Mutating a minibinder against ribonuclease VapC

The target is the bacterial ribonuclease VapC: MIAVDTSTWIGFLQGDGGEDADLLDRALADRQVLMVPVVLTEVLSDPKLPTEVSQTLSELPLIAVEPGYWQRAGELRAKVLGKHRKARLGDALIAQSCIDQGVPLLTRDRDFRAFAEAAGLDLIVGASAD

The starting minibinder is: MEELFERFIESLSEEERRLLAEILFDRRGRRGFFRIVRLLSNYRSLDEDELRRIFRRFAREFARYQRRAQ

A model of the two together, with the target as the first chain:
Amino acid sequence: MIAVDTSTWIGFLQGDGGEDADLLDRALADRQVLMVPVVLTEVLSDPKLPTEVSQTLSELPLIAVEPGYWQRAGELRAKVLGKHRKARLGDALIAQSCIDQGVPLLTRDRDFRAFAEAAGLDLIVGASAD
Amino acid sequence: MEELFERFIESLSEEERRLLAEILFDRRGRRGFFRIVRLLSNYRSLDEDELRRIFRRFAREFARYQRRAQ
């Protein structure tokens, strides 16, 4: 099982080339994808997304929001910011969901390396091409 | 799936068939269209009406974004 960040989802749906989008395509065929709560919100924010796609994404297995999640995500973000590294709120929420579930994150975004260094986040970094 | 796709194509106007051909000739358009079709086929039953709706929404977005390719 793997989780996938917002930019990889968007690139996949738009037809972008790249290792990350190709891995997502294969993982979906193998039913190995868990949806991240904040990622679902971000992807569904596109008003032009076909209803059938929105429904299918909403029906993917969703990583649970465990007790203390919000506090742990805030503490994680503070740890990364305290090291003078980039730490977007959305990225901290994504990272914390993956850590709580014990699954790796598929992403094209190297900014997640700061979260991997700060905590037990495993990354699958795939280069985008487009 | 092949019968579904044939019926889908037959349901399109001549203009829509030309637009589908343009999408499928473009590498990004082809990848995006078939990734959506595979996603839906893997996780639900896909029928001709749904495929036609997906194509029409994809075609509108493809036409709007043609000049931003690259």

Every structure and binding outcome here comes from computational prediction, not measurement.

1. Given R28Y, R57Y and R64Y, the model would expect greatly diminished binding relative to the starting design, the first reference. Binder Arg28 hydrogen-bonds to target Gln14 and forms a salt bridge with target Asp16; neutral Tyr28 does neither. Tyr57 still rests against target Lys48 and Pro50 but loses arginine's backbone hydrogen bond. These missing polar links probably contribute. Mutations are kept only when a candidate beats the reference, so these are dropped.

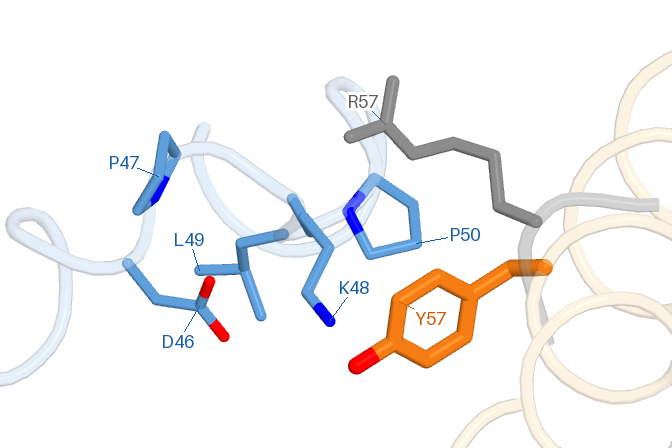
R57Y beside target Lys48 and Pro50, with the old side chain gray, the new one orange and target residues blue. Throughout, dashed lines are the polar contacts of just the one model drawn; the text counts only contacts that most of the models share.

2. For R44V, E50Q and I54A, the predicted binding outlook is negative. All three original side chains touch target Glu52, but only Ala54 still does. Gln50 removes a close approach of like charges, yet binder Arg53 also loses its salt bridge to that glutamate, which may outweigh the relief.

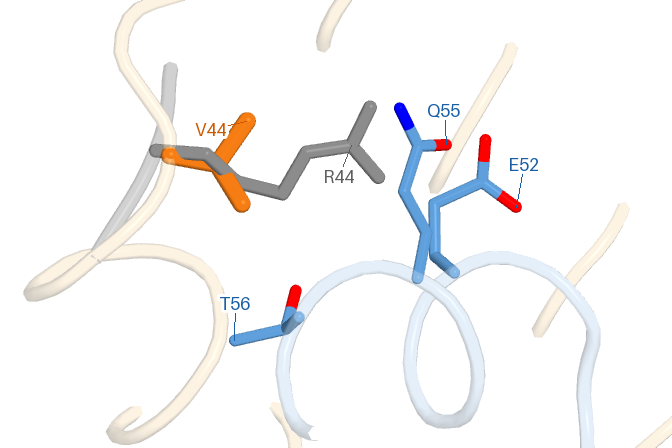
R44V beside target Glu52, Gln55 and Thr56.

3. In the model, R28Y, Y43E and R44Y render the binder far less sticky toward the target. No reliable bound arrangement emerges, so only the old contacts offer clues. Tyr43, at the end of binder helix 3, lies against target Leu28, Arg31, Thr56 and Leu60. A charged glutamate probably suits this leucine-lined patch poorly.

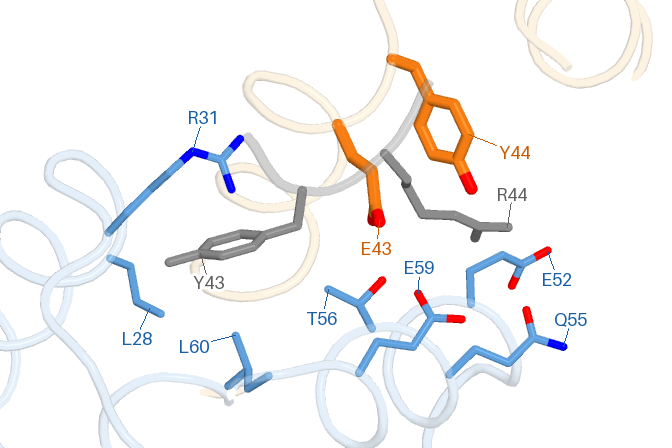
Y43E and R44Y, laid onto the reference pose, beside target Leu28, Arg31, Glu52 and Thr56.

4. With G32Y, R35W and R57M in place, predicted binding is much weaker than for the reference. The model cannot place this candidate with confidence. Binder Gly32 sits beside target residues 13 to 15, where a ring may not fit. Binder Arg35 pairs with target Asp22 and hydrogen-bonds to the target backbone at Phe12 and Asp16, a network tryptophan is unlikely to reproduce.

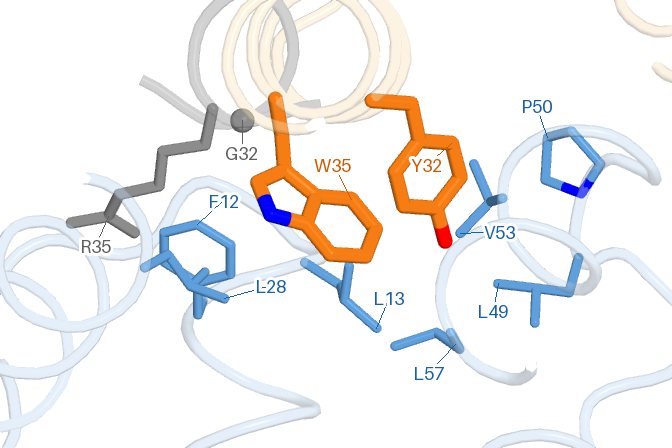
R35W and G32Y with target Phe12, Leu13, Leu28 and Val53.

5. When L39S, E61H and R64E are introduced, the modelled complex is far weaker, and its geometry is uncertain. In the reference, binder Leu39 nestles against target Leu28 and Thr56, and binder Glu61 pairs with target Lys48. Serine offers little nonpolar surface and histidine lacks the negative charge, so either could contribute.

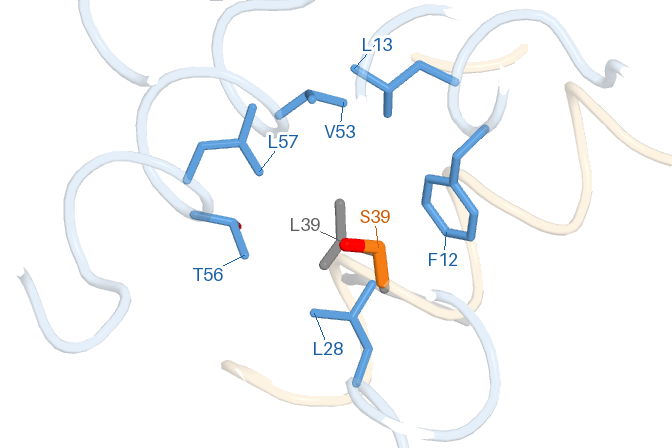
L39S, laid onto the reference pose, beside target Leu28, Thr56 and Leu57.

6. Note that R35Y, N42A and R44K are predicted to weaken affinity sharply. Tyr35 lies along target Phe12, Ala21 and Asp25 and hydrogen-bonds to Asp22, but gives up arginine's salt bridge and backbone bonds. Lys44 only grazes target Glu52, and both losses may matter. Ala42 preserves the hydrogen bond to target Arg31, which comes from the binder's backbone.

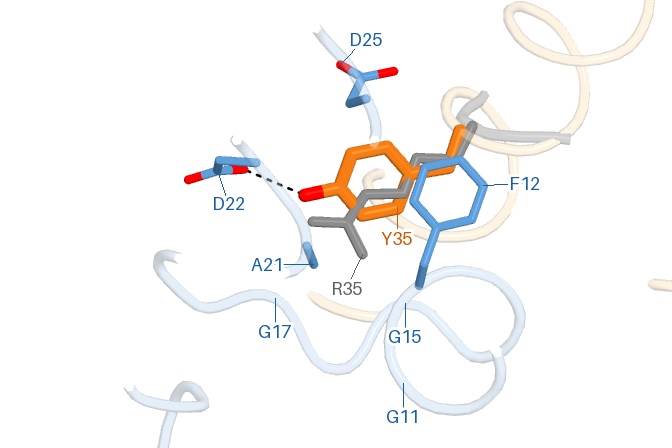
R35Y beside target Phe12, Ala21, Asp22 and Asp25.

7. Given R28K, R35N and I54L, the model would expect diminished binding. Lys28 keeps the salt bridge to target Asp16 but not the hydrogen bond to Gln14. The short Asn35 still bonds to the backbone of target Phe12, while letting go of Asp16 and Asp22. Leu54 touches target Glu52 as isoleucine does. The contacts do not single out a cause.

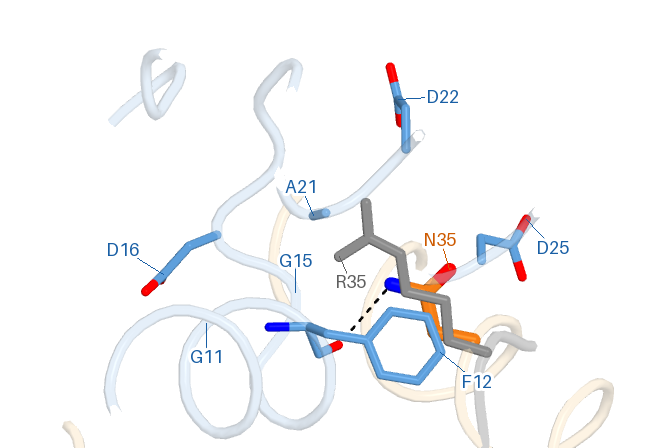
R35N beside target Phe12, Asp16 and Asp22.

8. For R28K, R35N and R57E, the predicted binding outlook is positive, and this candidate becomes the reference. Lys28 and Asn35 behave as in candidate 7, so the difference points to gaining Glu57, retaining Ile54, or both. In helix 4, Glu57 stays against target Pro50 but releases target Lys48; replacing a positive charge near that lysine may ease repulsion. Binder Arg44 also gains hydrogen bonds to target Gln55 and the Glu52 backbone.

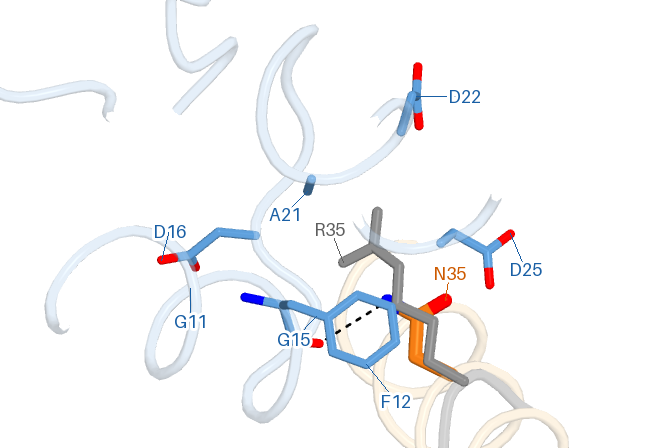
R35N beside target Phe12, Gly15, Asp16 and Asp22.

9. In the model, R31Q, N35F and E61W render the binder less sticky than the new reference. Gln31 keeps a hydrogen bond to the backbone of target Gly15. Phe35 spreads over target Phe12, Leu13, Leu24 and Asp25, and Trp61 extends beyond target Lys48 to Leu13 and Pro50. However, phenylalanine cannot make asparagine's bond to the target backbone, and the added surface apparently does not repay what is lost.

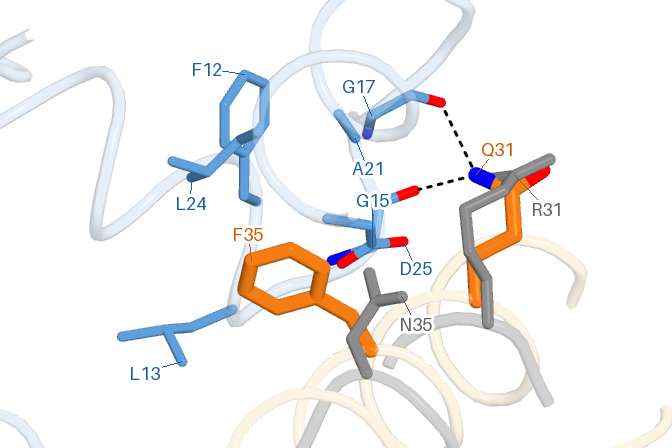
N35F and R31Q beside target Phe12, Gly15, Gly17 and Leu24.

10. With R38W, F58H and R64F in place, predicted binding is much weaker than for the reference. Trp38 trades a salt bridge with target Asp25 for contact with Ala29. His58 loses a faint contact with target Leu13, while Phe64 leans on target Lys48. The broken charge pair is a plausible cause, though it is not tested alone.

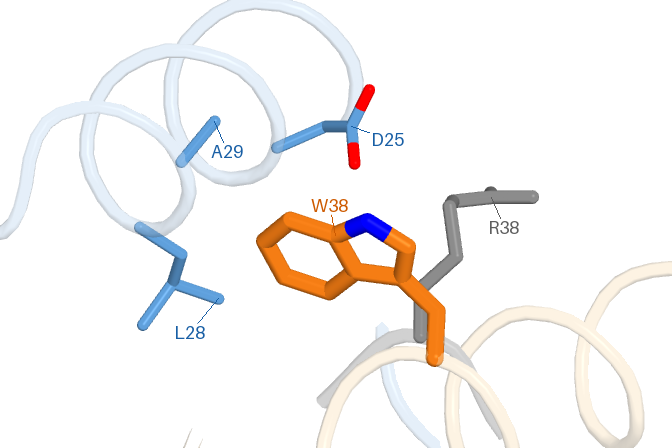
R38W beside target Asp25, Leu28 and Ala29.

11. When G32L, N42Y and E57H are introduced, the modelled complex is weaker. Yet each adds contact: Leu32 with target Gln14, Tyr42 with target Asp25, Leu28 and Ala29, and His57 with target Lys48. Meanwhile binder Lys28 and Glu61 lose their packing against target Gln14 and Lys48, respectively, suggesting that larger side chains displace their neighbors.

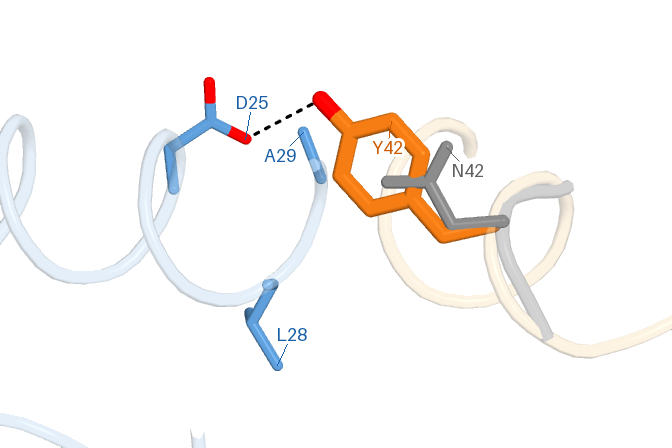
N42Y beside target Asp25, Leu28 and Ala29.

12. Note that N42T, E57Y and R64A leave predicted affinity about as it is, so the reference stands. Thr42 retains the backbone bond to target Arg31. Tyr57 hydrogen-bonds to target Asp46 and covers Lys48 through Pro50, and Ala64 removes a positive charge near that lysine. Contacts lost by binder Arg44 and Glu61 may offset these gains.

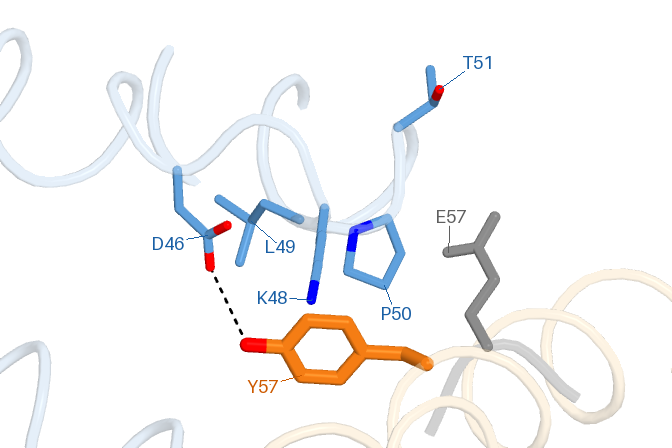
E57Y beside target Asp46, Lys48, Leu49 and Pro50.

13. Given N35I, Y43E and I54Y, the model would expect greatly diminished binding, and it finds no dependable docking. Isoleucine cannot supply Asn35's hydrogen bond to target Phe12, and Tyr54 adds bulk where isoleucine meets target Pro50 and Glu52. As in candidate 3, removing binder Tyr43 from its largely nonpolar patch is a likely cost.

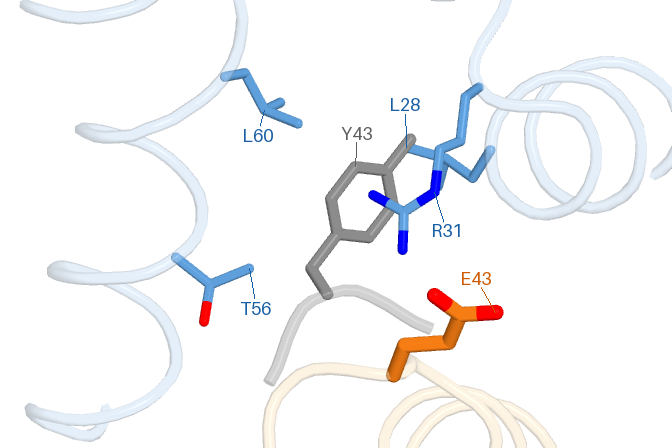
Y43E, laid onto the reference pose, beside target Leu28, Arg31, Thr56 and Leu60.

14. For R38Y, R53M and E57W, the predicted binding outlook is strongly negative. The two arginines form salt bridges with target Asp25 and Glu52, respectively, and their neutral replacements hardly reach the target. Trp57 covers more of the target loop from Lys48 to Pro50, but this seems a poor exchange for charge pairing.

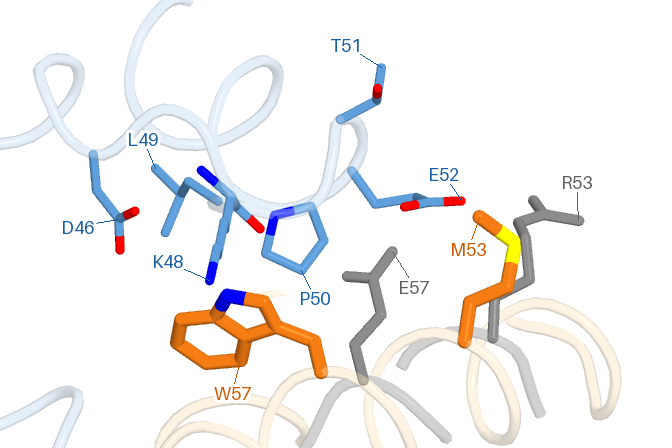
E57W and R53M beside target Lys48, Pro50 and Glu52.

15. In the model, L39V, N42D and E61L render the binder far less sticky, with no trustworthy placement on the target. Valine may be too short to fill leucine's place against target Leu28 and Thr56. Asp42 adds negative charge near target Asp25, and Leu61 removes it near target Lys48; either could also hurt.

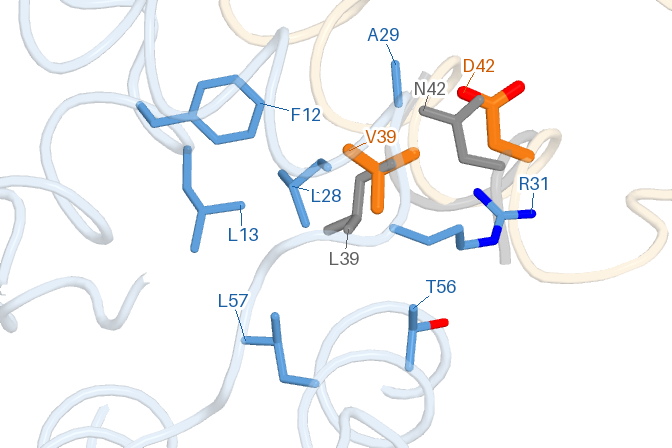
L39V and N42D with target Leu28, Ala29, Arg31 and Thr56.

16. With G32S, L40V and E48L in place, predicted binding is stronger than for the reference, and all three mutations are carried forward. Where glycine only brushes the target, Ser32 hydrogen-bonds to the backbone of target Leu13 and touches Gln14. Val40 retains leucine's contacts with target Glu52 and Val53, and binder position 48 stays off the interface. Binder Glu57 also gains a bond to the backbone of target Thr51. The small hydroxyl is an appealing explanation, but its effect is not isolated.

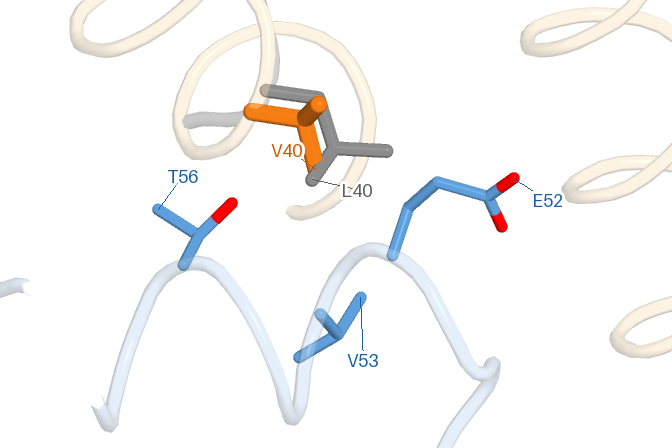
L40V beside target Glu52, Val53 and Thr56.

17. When I36V, R53K and E61T are introduced, the modelled complex is weaker than the updated reference. Val36 still meets target Val53, and Thr61 bonds to the backbone of target Lys48. Lys53 keeps its charge but leaves target Glu52 for Thr51, suggesting that this salt bridge depends on arginine's reach and shape.

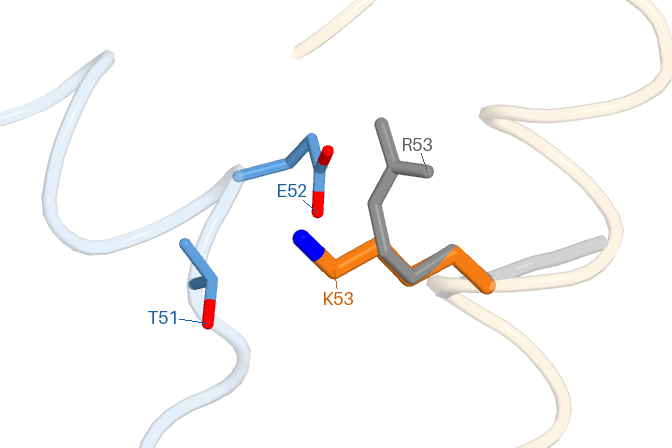
R53K beside target Thr51 and Glu52.

18. Note that R44F, E61Q and R64Y are predicted to weaken affinity. In the binder's loop, Phe44 lies across target Gln55, Thr56 and Glu59 but forfeits arginine's hydrogen bond to Gln55. Gln61 and Tyr64 leave contact with target Lys48 much as before. A nonpolar ring probably matches the polar patch poorly, and neutralizing binder Glu61 may add to the cost.

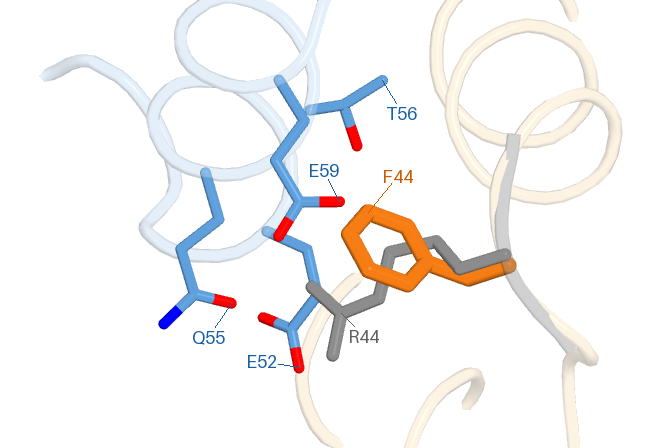
R44F beside target Gln55, Thr56 and Glu59.

19. Given I36M, A63E and R64K, the model would expect improved binding, and this candidate becomes the reference. Binder Ile36 touches only target Val53, whereas the longer, flexible Met36 also reaches the nonpolar Leu13 and Pro50. Binder Leu39 gains contact with target Leu57, although binder Tyr43 and Arg44 lose hydrogen bonds. Glu63 and Lys64 make no lasting target contact, so methionine is the likeliest contributor, though indirect effects remain possible.

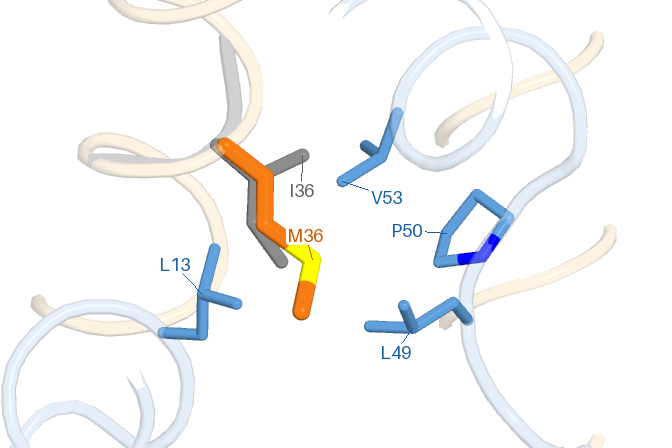
I36M beside target Leu13, Pro50 and Val53.

The best design overall is candidate 19, predicted to bind far better than the start, with a confidently modelled interface. It carries R28K, G32S, R35N, I36M, L40V, E48L, R57E, A63E and R64K.

Its sequence is: MEELFERFIESLSEEERRLLAEILFDRKGRRSFFNMVRLVSNYRSLDLDELRRIFREFAREFEKYQRRAQ

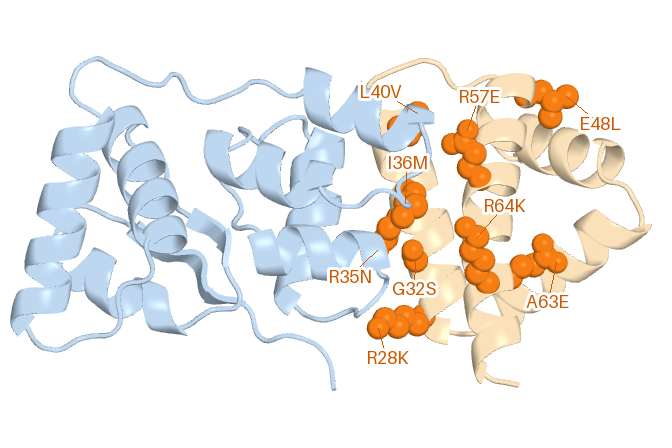
The final complex, with the target pale blue, the binder pale orange and side chains that differ from the start as orange spheres.

Against this target, the predictions favor a nonpolar face on binder helix 3: a long, flexible Met36 over target Leu13, Pro50 and Val53, a compact Val40 beside it, and Leu39 and Tyr43 against target Leu28 and Thr56. Next to this face, they favor small polar residues, Ser32 and Asn35, that bond to the target backbone. Around it, positive side chains answer the target's acids, with binder Lys28, Arg38, Arg44 and Arg53 pairing with target Asp16, Asp25, Glu59 and Glu52, respectively. On helix 4, Ile54, Glu57 and Glu61 line the target from Lys48 to Glu52.

The predictions disfavor shortening Leu39, putting an acid in place of Tyr43, adding bulky nonpolar or aromatic groups at binder positions 32 and 35, and trading salt bridges for rings. Because the mutations come in groups, each preference is an inference, but together they favor matched chemistry over sheer contact area.